The target is a DUF4327 domain-containing protein from Cyanobacteriota, possibly just one domain of it.

Target sequence: MECMAQQVIHPMVKLQRQVGSLVTSNLLKPTDSIWKIALLYGEEWSYWKKELLDFGFTMQDPVSELLAVEAWEDE

Starting nanobody sequence (both chains are numbered sequentially, not by an antibody scheme): EVQLVESGGGLVQAGDSLRLSCTASGRDLSRSVFAWFRQAPGKEREFVSVINAADSVTDYADSVRGRFSISADSAKNTVYLQMNSLKPEDTAVYYCAVNTAGKIIIYPSPSGYNHWGQGTQVTVSS

In silico complex, binder last:
Amino acid sequence: MECMAQQVIHPMVKLQRQVGSLVTSNLLKPTDSIWKIALLYGEEWSYWKKELLDFGFTMQDPVSELLAVEAWEDE
Amino acid sequence: EVQLVESGGGLVQAGDSLRLSCTASGRDLSRSVFAWFRQAPGKEREFVSVINAADSVTDYADSVRGRFSISADSAKNTVYLQMNSLKPEDTAVYYCAVNTAGKIIIYPSPSGYNHWGQGTQVTVSS
Repeated sequence: MECMAQQVIHPMVKLQRQVGSLVTSNLLKPTDSIWKIALLYGEEWSYWKKELLDFGFTMQDPVSELLAVEAWEDE
Repeated sequence: EVQLVESGGGLVQAGDSLRLSCTASGRDLSRSVFAWFRQAPGKEREFVSVINAADSVTDYADSVRGRFSISADSAKNTVYLQMNSLKPEDTAVYYCAVNTAGKIIIYPSPSGYNHWGQGTQVTVSS
């Protein structure tokens, strides 16, 4: 049984997928600033904001830059 | 239990300003997403403005952008809506709402909010 084949998904992939889904649904535009995600995540925003800042994003960066990341590496 | 109480509504003339307040009680909502909605007679509740109180990130309906300003005072657990250059079409009952439960908030939709105030009437005469 290969439980490890469920693979470890970097937490930021989860955010990236959720944001991508919001863009596909026209609830968010690729050109919107990352700060707009705060309006969609409510009380969980403080966690995601910290993660984004740790990866070098600014709140003024467009959502499209978040969606363009192909691999997440800690640090 | 979360309770929201709006105040500051009234009768004013076109061009006047009003400031609405929404005071929350029952828990600390300093990190919550608050919104103002309004409902004119015979119309559905419409989105006015939203704030994430943690970072003061805001958005506005196009019909009010540039005239209305939303803000929060975490120390008072209160959200404000400053309404400038009021027009007769701004006449409505204004509702404060907060989301305390959802992980994804469709913030322009009333369905994104699980607690609501009783509303405060704003009437703008021409």

Every structure and effect on binding below is a computed prediction, plausible but not measured.

The interaction between the target and the G102S mutant is predicted to suffer. G102, in the binder's CDR3, has no steady contact with the target, and with serine there the complex cannot be placed with confidence. No lost contact explains the result.

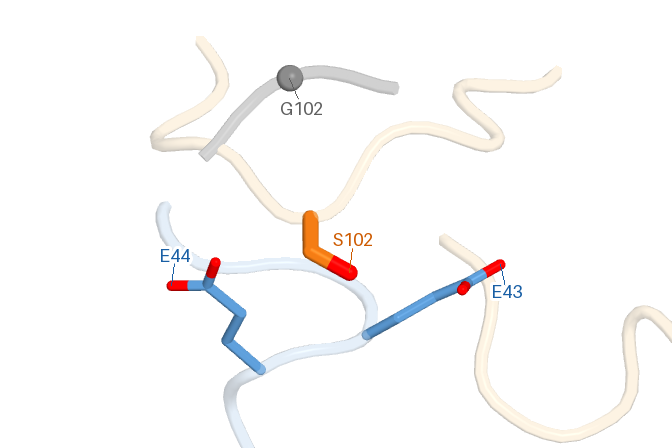
G102S laid onto the parent's pose near target E43 and E44, with the old side chain in gray, the new one in orange and target residues in blue. The close-ups each come from a single predicted structure, whose polar contacts are dashed; some don't hold up in repeat predictions, and the text doesn't count them.

The D55E mutant is expected to bind about as well as the parent. In CDR2, D55 hydrogen bonds to target W45 and forms a salt bridge with K49. The longer glutamate keeps the salt bridge and rests against A38, W45 and K49, but loses the hydrogen bond. Elsewhere, binder Y107 gains contact with target K36, while binder V57 loses target A38. These gains and losses seem to cancel, and D55 stays.

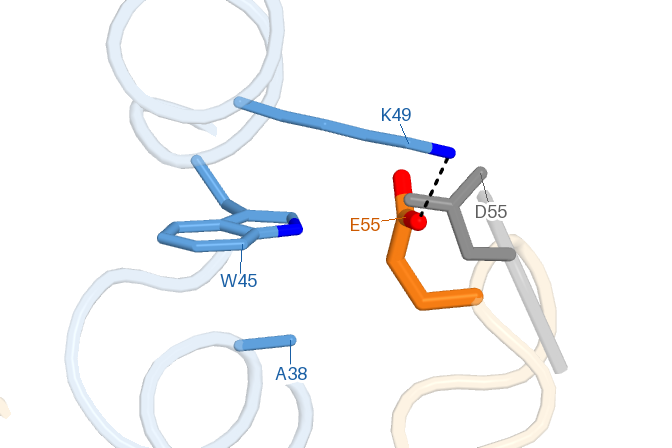
D55E with target A38, W45 and K49.

Predicted binding verdict for K103Q: steady. The CDR3 lysine lies against target E44, whereas glutamine only grazes L40 and Y41. Giving up that contact and the positive charge has no clear cost, which suggests that the lysine contributes little despite its acidic neighbor. The parent is kept.

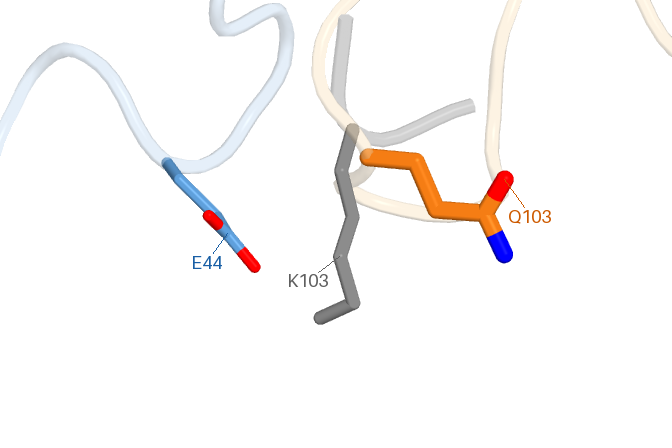
K103Q with target E44.

If L29F is applied to the binder, modelled binding goes down. L29, in CDR1, makes only glancing contact with target E43, and the phenylalanine mutant has no reliable pose. The larger ring may disturb the loop from which binder R27 and S32 reach E43, though the slight original contact cannot settle this.

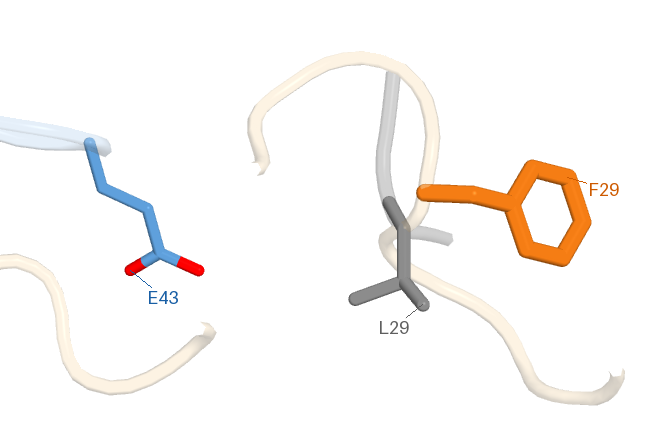
L29F with target E43.

The computed interaction with the target suffers in the V33R mutant. V33 of CDR1 sits against target G42, where the lack of a side chain lets the binder come close to the backbone. With arginine, no dependable binding arrangement emerges. A long, charged side chain probably fits poorly in a spot that suits a compact, nonpolar one.

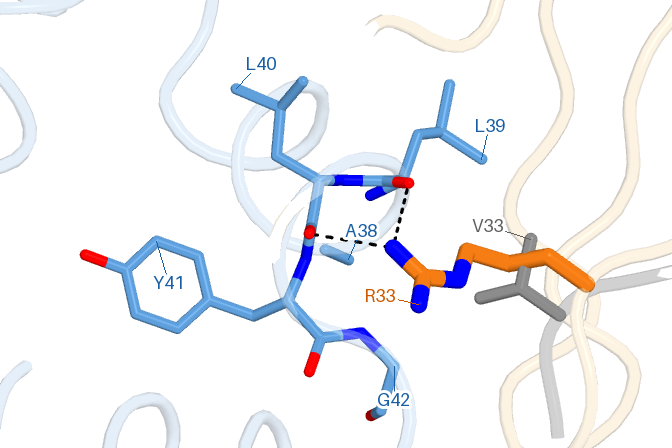
V33R with target A38, L39, L40, Y41 and G42.

The V57L mutant is predicted to be a much weaker binder than the parent. V57, in CDR2, nestles against W35, A38 and L39, a hydrophobic patch on a target helix. Leucine is also hydrophobic, yet leaves the pose uncertain. It is longer and branches farther from the backbone, so shape probably matters here as much as greasiness.

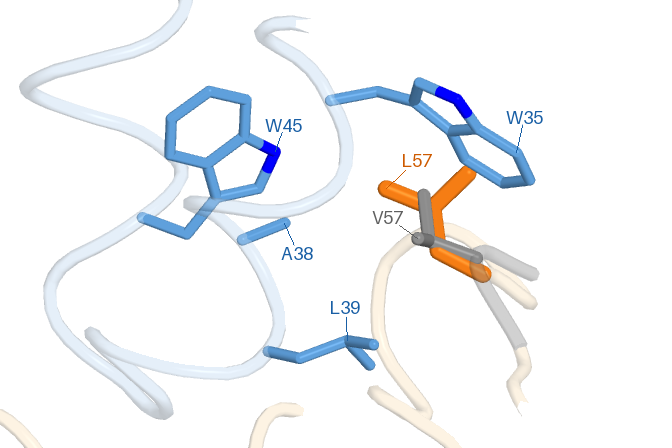
V57L with target W35, A38, L39 and W45.

Computed binding verdict for D59Y: greatly worsened. D59 of CDR2 forms a salt bridge with target K36, and the tyrosine mutant fails to settle convincingly on the target. Tyrosine removes the negative charge and adds a bulky ring, and either could be responsible.

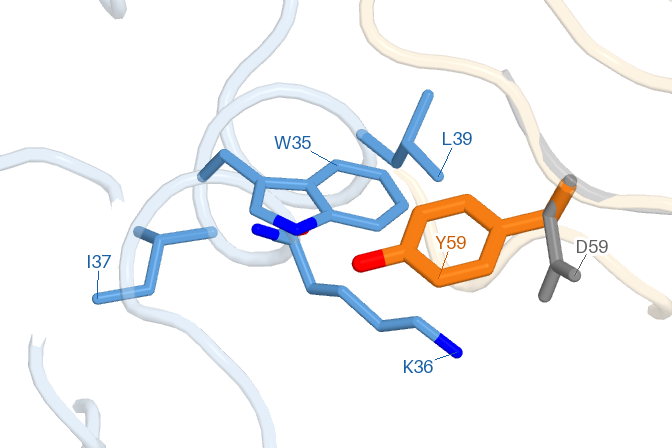
D59Y laid onto the parent's pose, with target W35, K36, I37 and L39.

With K103G applied to the binder, predicted binding goes up. The lysine's contact with target E44 gives way to only light brushes with L40, Y41 and E44, so added contact does not explain the gain. Since glutamine removes the charge without helping, the benefit may come from glycine's small size or its freedom to adopt unusual backbone angles. This mutant becomes the parent.

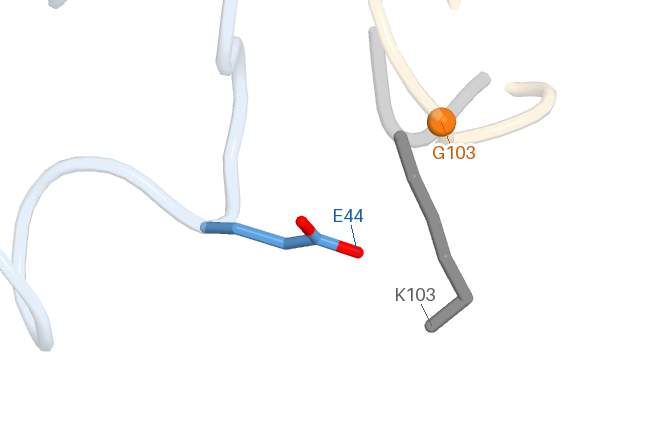
K103G with target E44.

The modelled interaction between the target and the D59I mutant suffers badly. Isoleucine cannot reproduce the aspartate's salt bridge to target K36, and no trustworthy pose results. Aromatic and aliphatic replacements both fare poorly, which points to the lost charge pair as the likely shared cause.

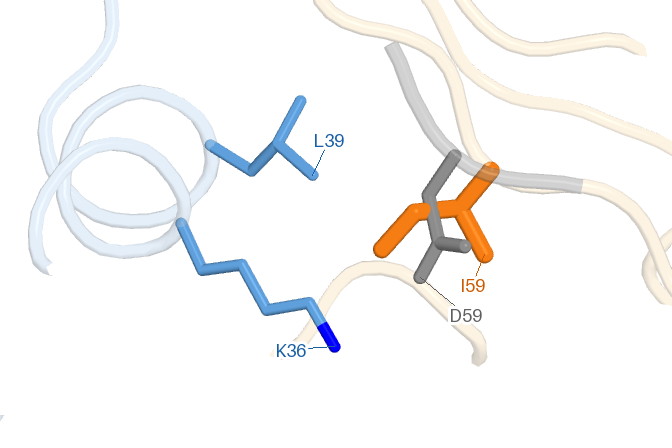
D59I with target K36 and L39.

The N52H mutant is expected to bind more strongly than the parent. In CDR2, N52 touches target A38 and hydrogen bonds to the backbone of A38 and G42. Histidine keeps the bond to G42, gives up the one to A38, and lays its ring against A38, G42 and W45. A flat ring that can still hydrogen bond seems well suited to exposed backbone beside a tryptophan. N52H is carried forward with K103G.

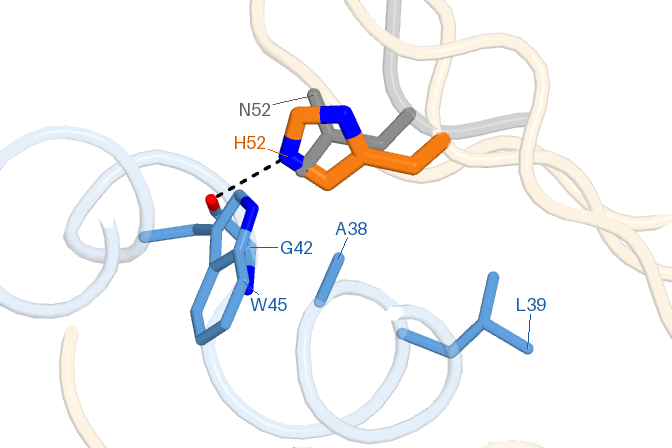
N52H with target A38, L39, G42 and W45.

Predicted binding verdict for D55K: much worse. In the current parent, D55 rests against target W35 and retains its salt bridge with K49. With lysine, the position of the binder becomes doubtful. Reversing the charge puts one lysine near another, presumably turning attraction into repulsion.

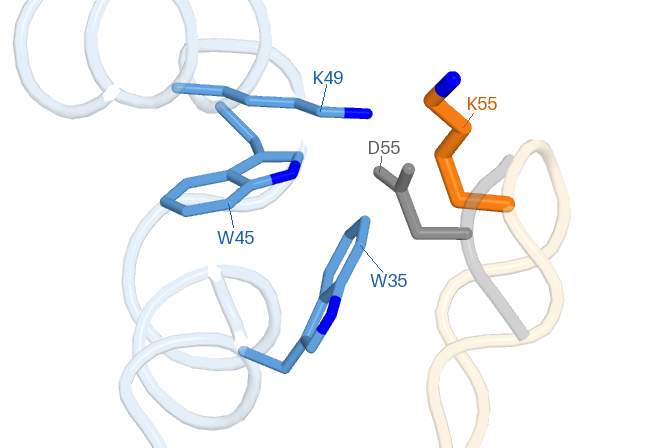
D55K with target W35, W45 and K49.

If G103V is introduced, computed binding goes down. In this parent, the backbone of G103 hydrogen bonds to target E44. Valine gains contact with target Y41 but loses that bond. Its branched side chain may restrict the loop's shape, consistent with glycine also outperforming lysine here. G103 stays.

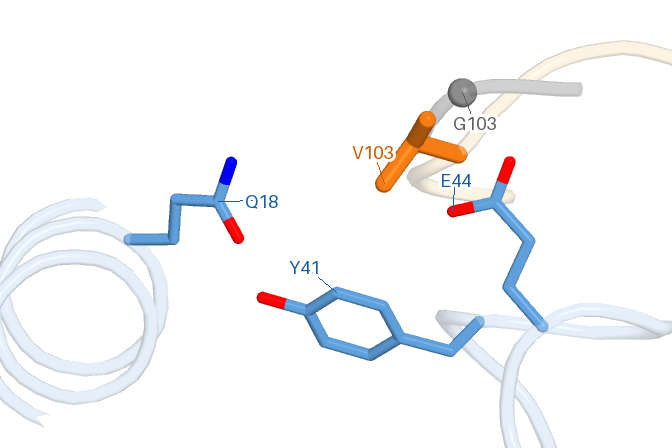
G103V with target Q18, Y41 and E44.

The interaction with the target is predicted to suffer heavily in the V50F mutant. V50, in CDR2, lies against target L39, which binder V57 and Y107 also touch in the starting design. With phenylalanine, no credible pose is found. The space around L39 is probably already well filled, leaving little room for a ring.

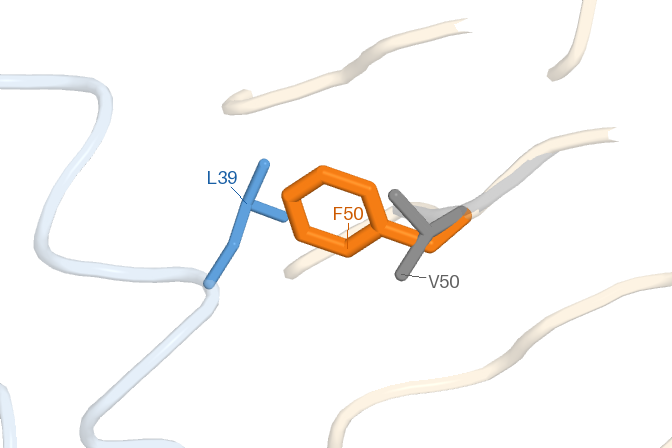
V50F laid onto the parent's pose, with target L39.

The D55E mutant, made this time from the parent carrying H52 and G103, is modelled as the stronger binder of the two. Aspartate touches target W35 and pairs with K49. Glutamate preserves the salt bridge, adds a hydrogen bond to W35, and lies along W35, W45 and K49. The same mutation is neutral in the starting design, so its extra reach seems to pay off only in the changed surroundings, perhaps because of nearby H52. E55 joins the parent.

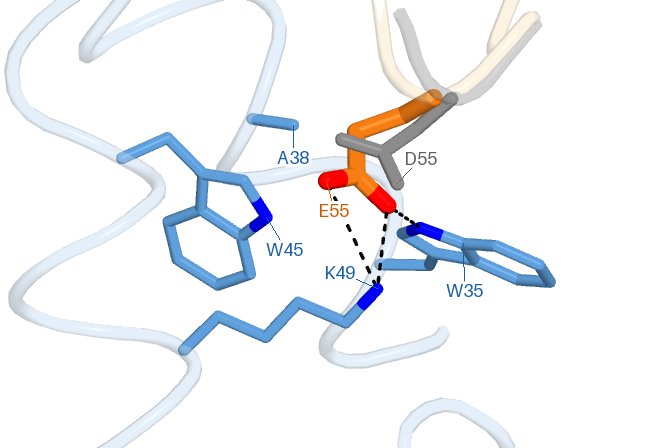
D55E with target W35, A38, W45 and K49.

Expected binding verdict for G102S in this newer parent: steady. Glycine and serine both just skim target E44. The penalty seen in the starting design does not recur, possibly because glycine at 103 now lends the loop flexibility, although the parent differs at other positions too. With nothing gained, G102 is retained.

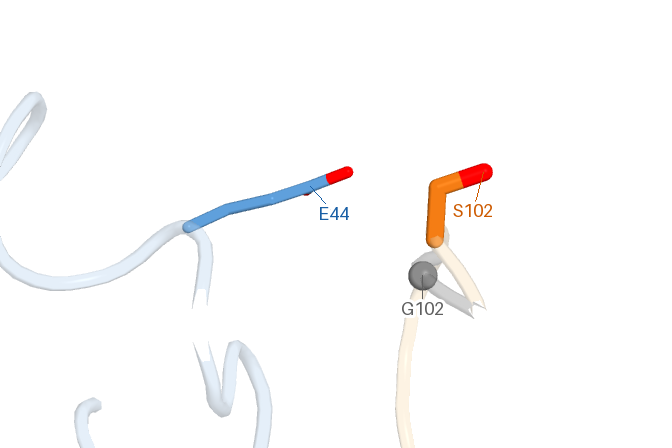
G102S with target E44.

If A101R is applied to the binder, predicted binding stays flat. Neither alanine nor arginine at this CDR3 position makes lasting contact with the target. The added positive charge apparently finds no partner, and the mutation is not kept.

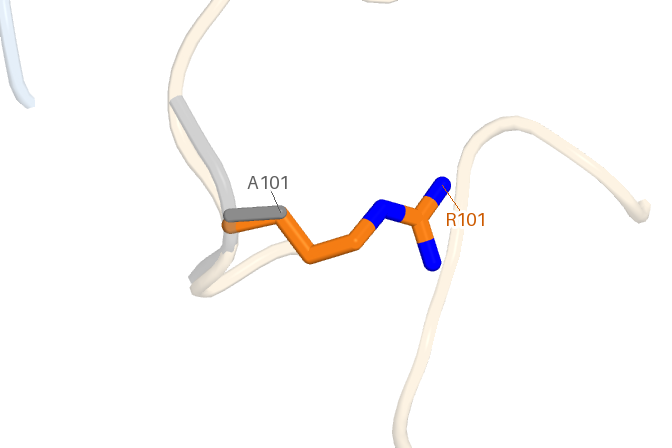
A101R, with no target residue close enough to be drawn.

The computed interaction with the target is essentially unaffected by R31L. In CDR1, R31 is only loosely in touch with target G42, E43 and S46, while leucine settles against E43. The arginine has no salt bridge to lose, and a nonpolar contact with an acidic residue probably adds little. R31 stays.

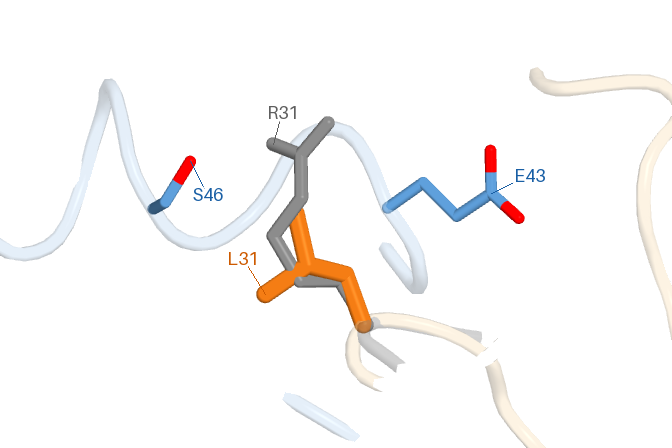
R31L with target E43 and S46.

The A54G mutant is predicted to bind no differently from the parent. Neither residue at this CDR2 position engages the target consistently, and the loop appears to tolerate losing the methyl group. The parent is unchanged.

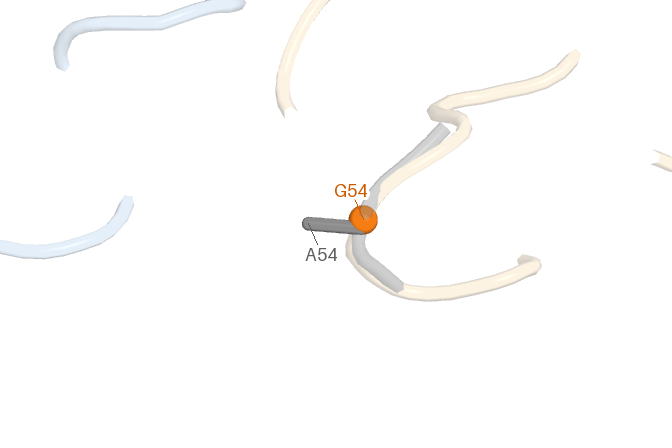
A54G, with no target residue close enough to be drawn.

The best design overall carries K103G, N52H and D55E. It is predicted to bind far better than the starting nanobody, with moderate confidence in the modelled interface.

Final sequence: EVQLVESGGGLVQAGDSLRLSCTASGRDLSRSVFAWFRQAPGKEREFVSVIHAAESVTDYADSVRGRFSISADSAKNTVYLQMNSLKPEDTAVYYCAVNTAGGIIIYPSPSGYNHWGQGTQVTVSS

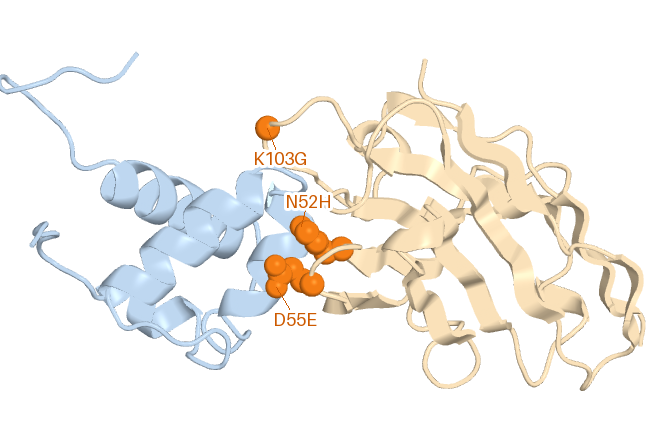
The whole final complex, with the target in pale blue, the binder in pale orange and the side chains that differ from the start as orange spheres.

For this target, the predictions favor a close-fitting hydrophobic center bordered by matched charges. In the final model, binder V33, V50, V57 and Y107 gather around target L39, and V57 also touches W35. Compact valines are preferred at 33, 50 and 57, where each larger replacement tried fares worse. In CDR3, I104 lies against target Y41, I106 against L27, and I105 and Y107 against L40, with I105 adding a backbone hydrogen bond. These CDR3 residues are never mutated, so their role is inferred from contacts alone, as is that of binder R27 and S32, which hold target E43.

Around that center, the models favor acidic side chains facing the target's lysines: aspartate at binder position 59 for K36, and glutamate at 55 for K49 and W35, the latter outdoing aspartate only with H52 and G103 in place. Histidine at 52 covers target A38 and G42 while keeping a hydrogen bond to the backbone, and glycine at 103 appears to let the binder's own backbone reach target E44. The changes tried at binder positions 31, 54 and 101 make little predicted difference, and serine at 102 is at best neutral. The predictions argue against added bulk around target L39, a positive charge facing K49, loss of the acid facing K36, phenylalanine at binder position 29 and valine at 103.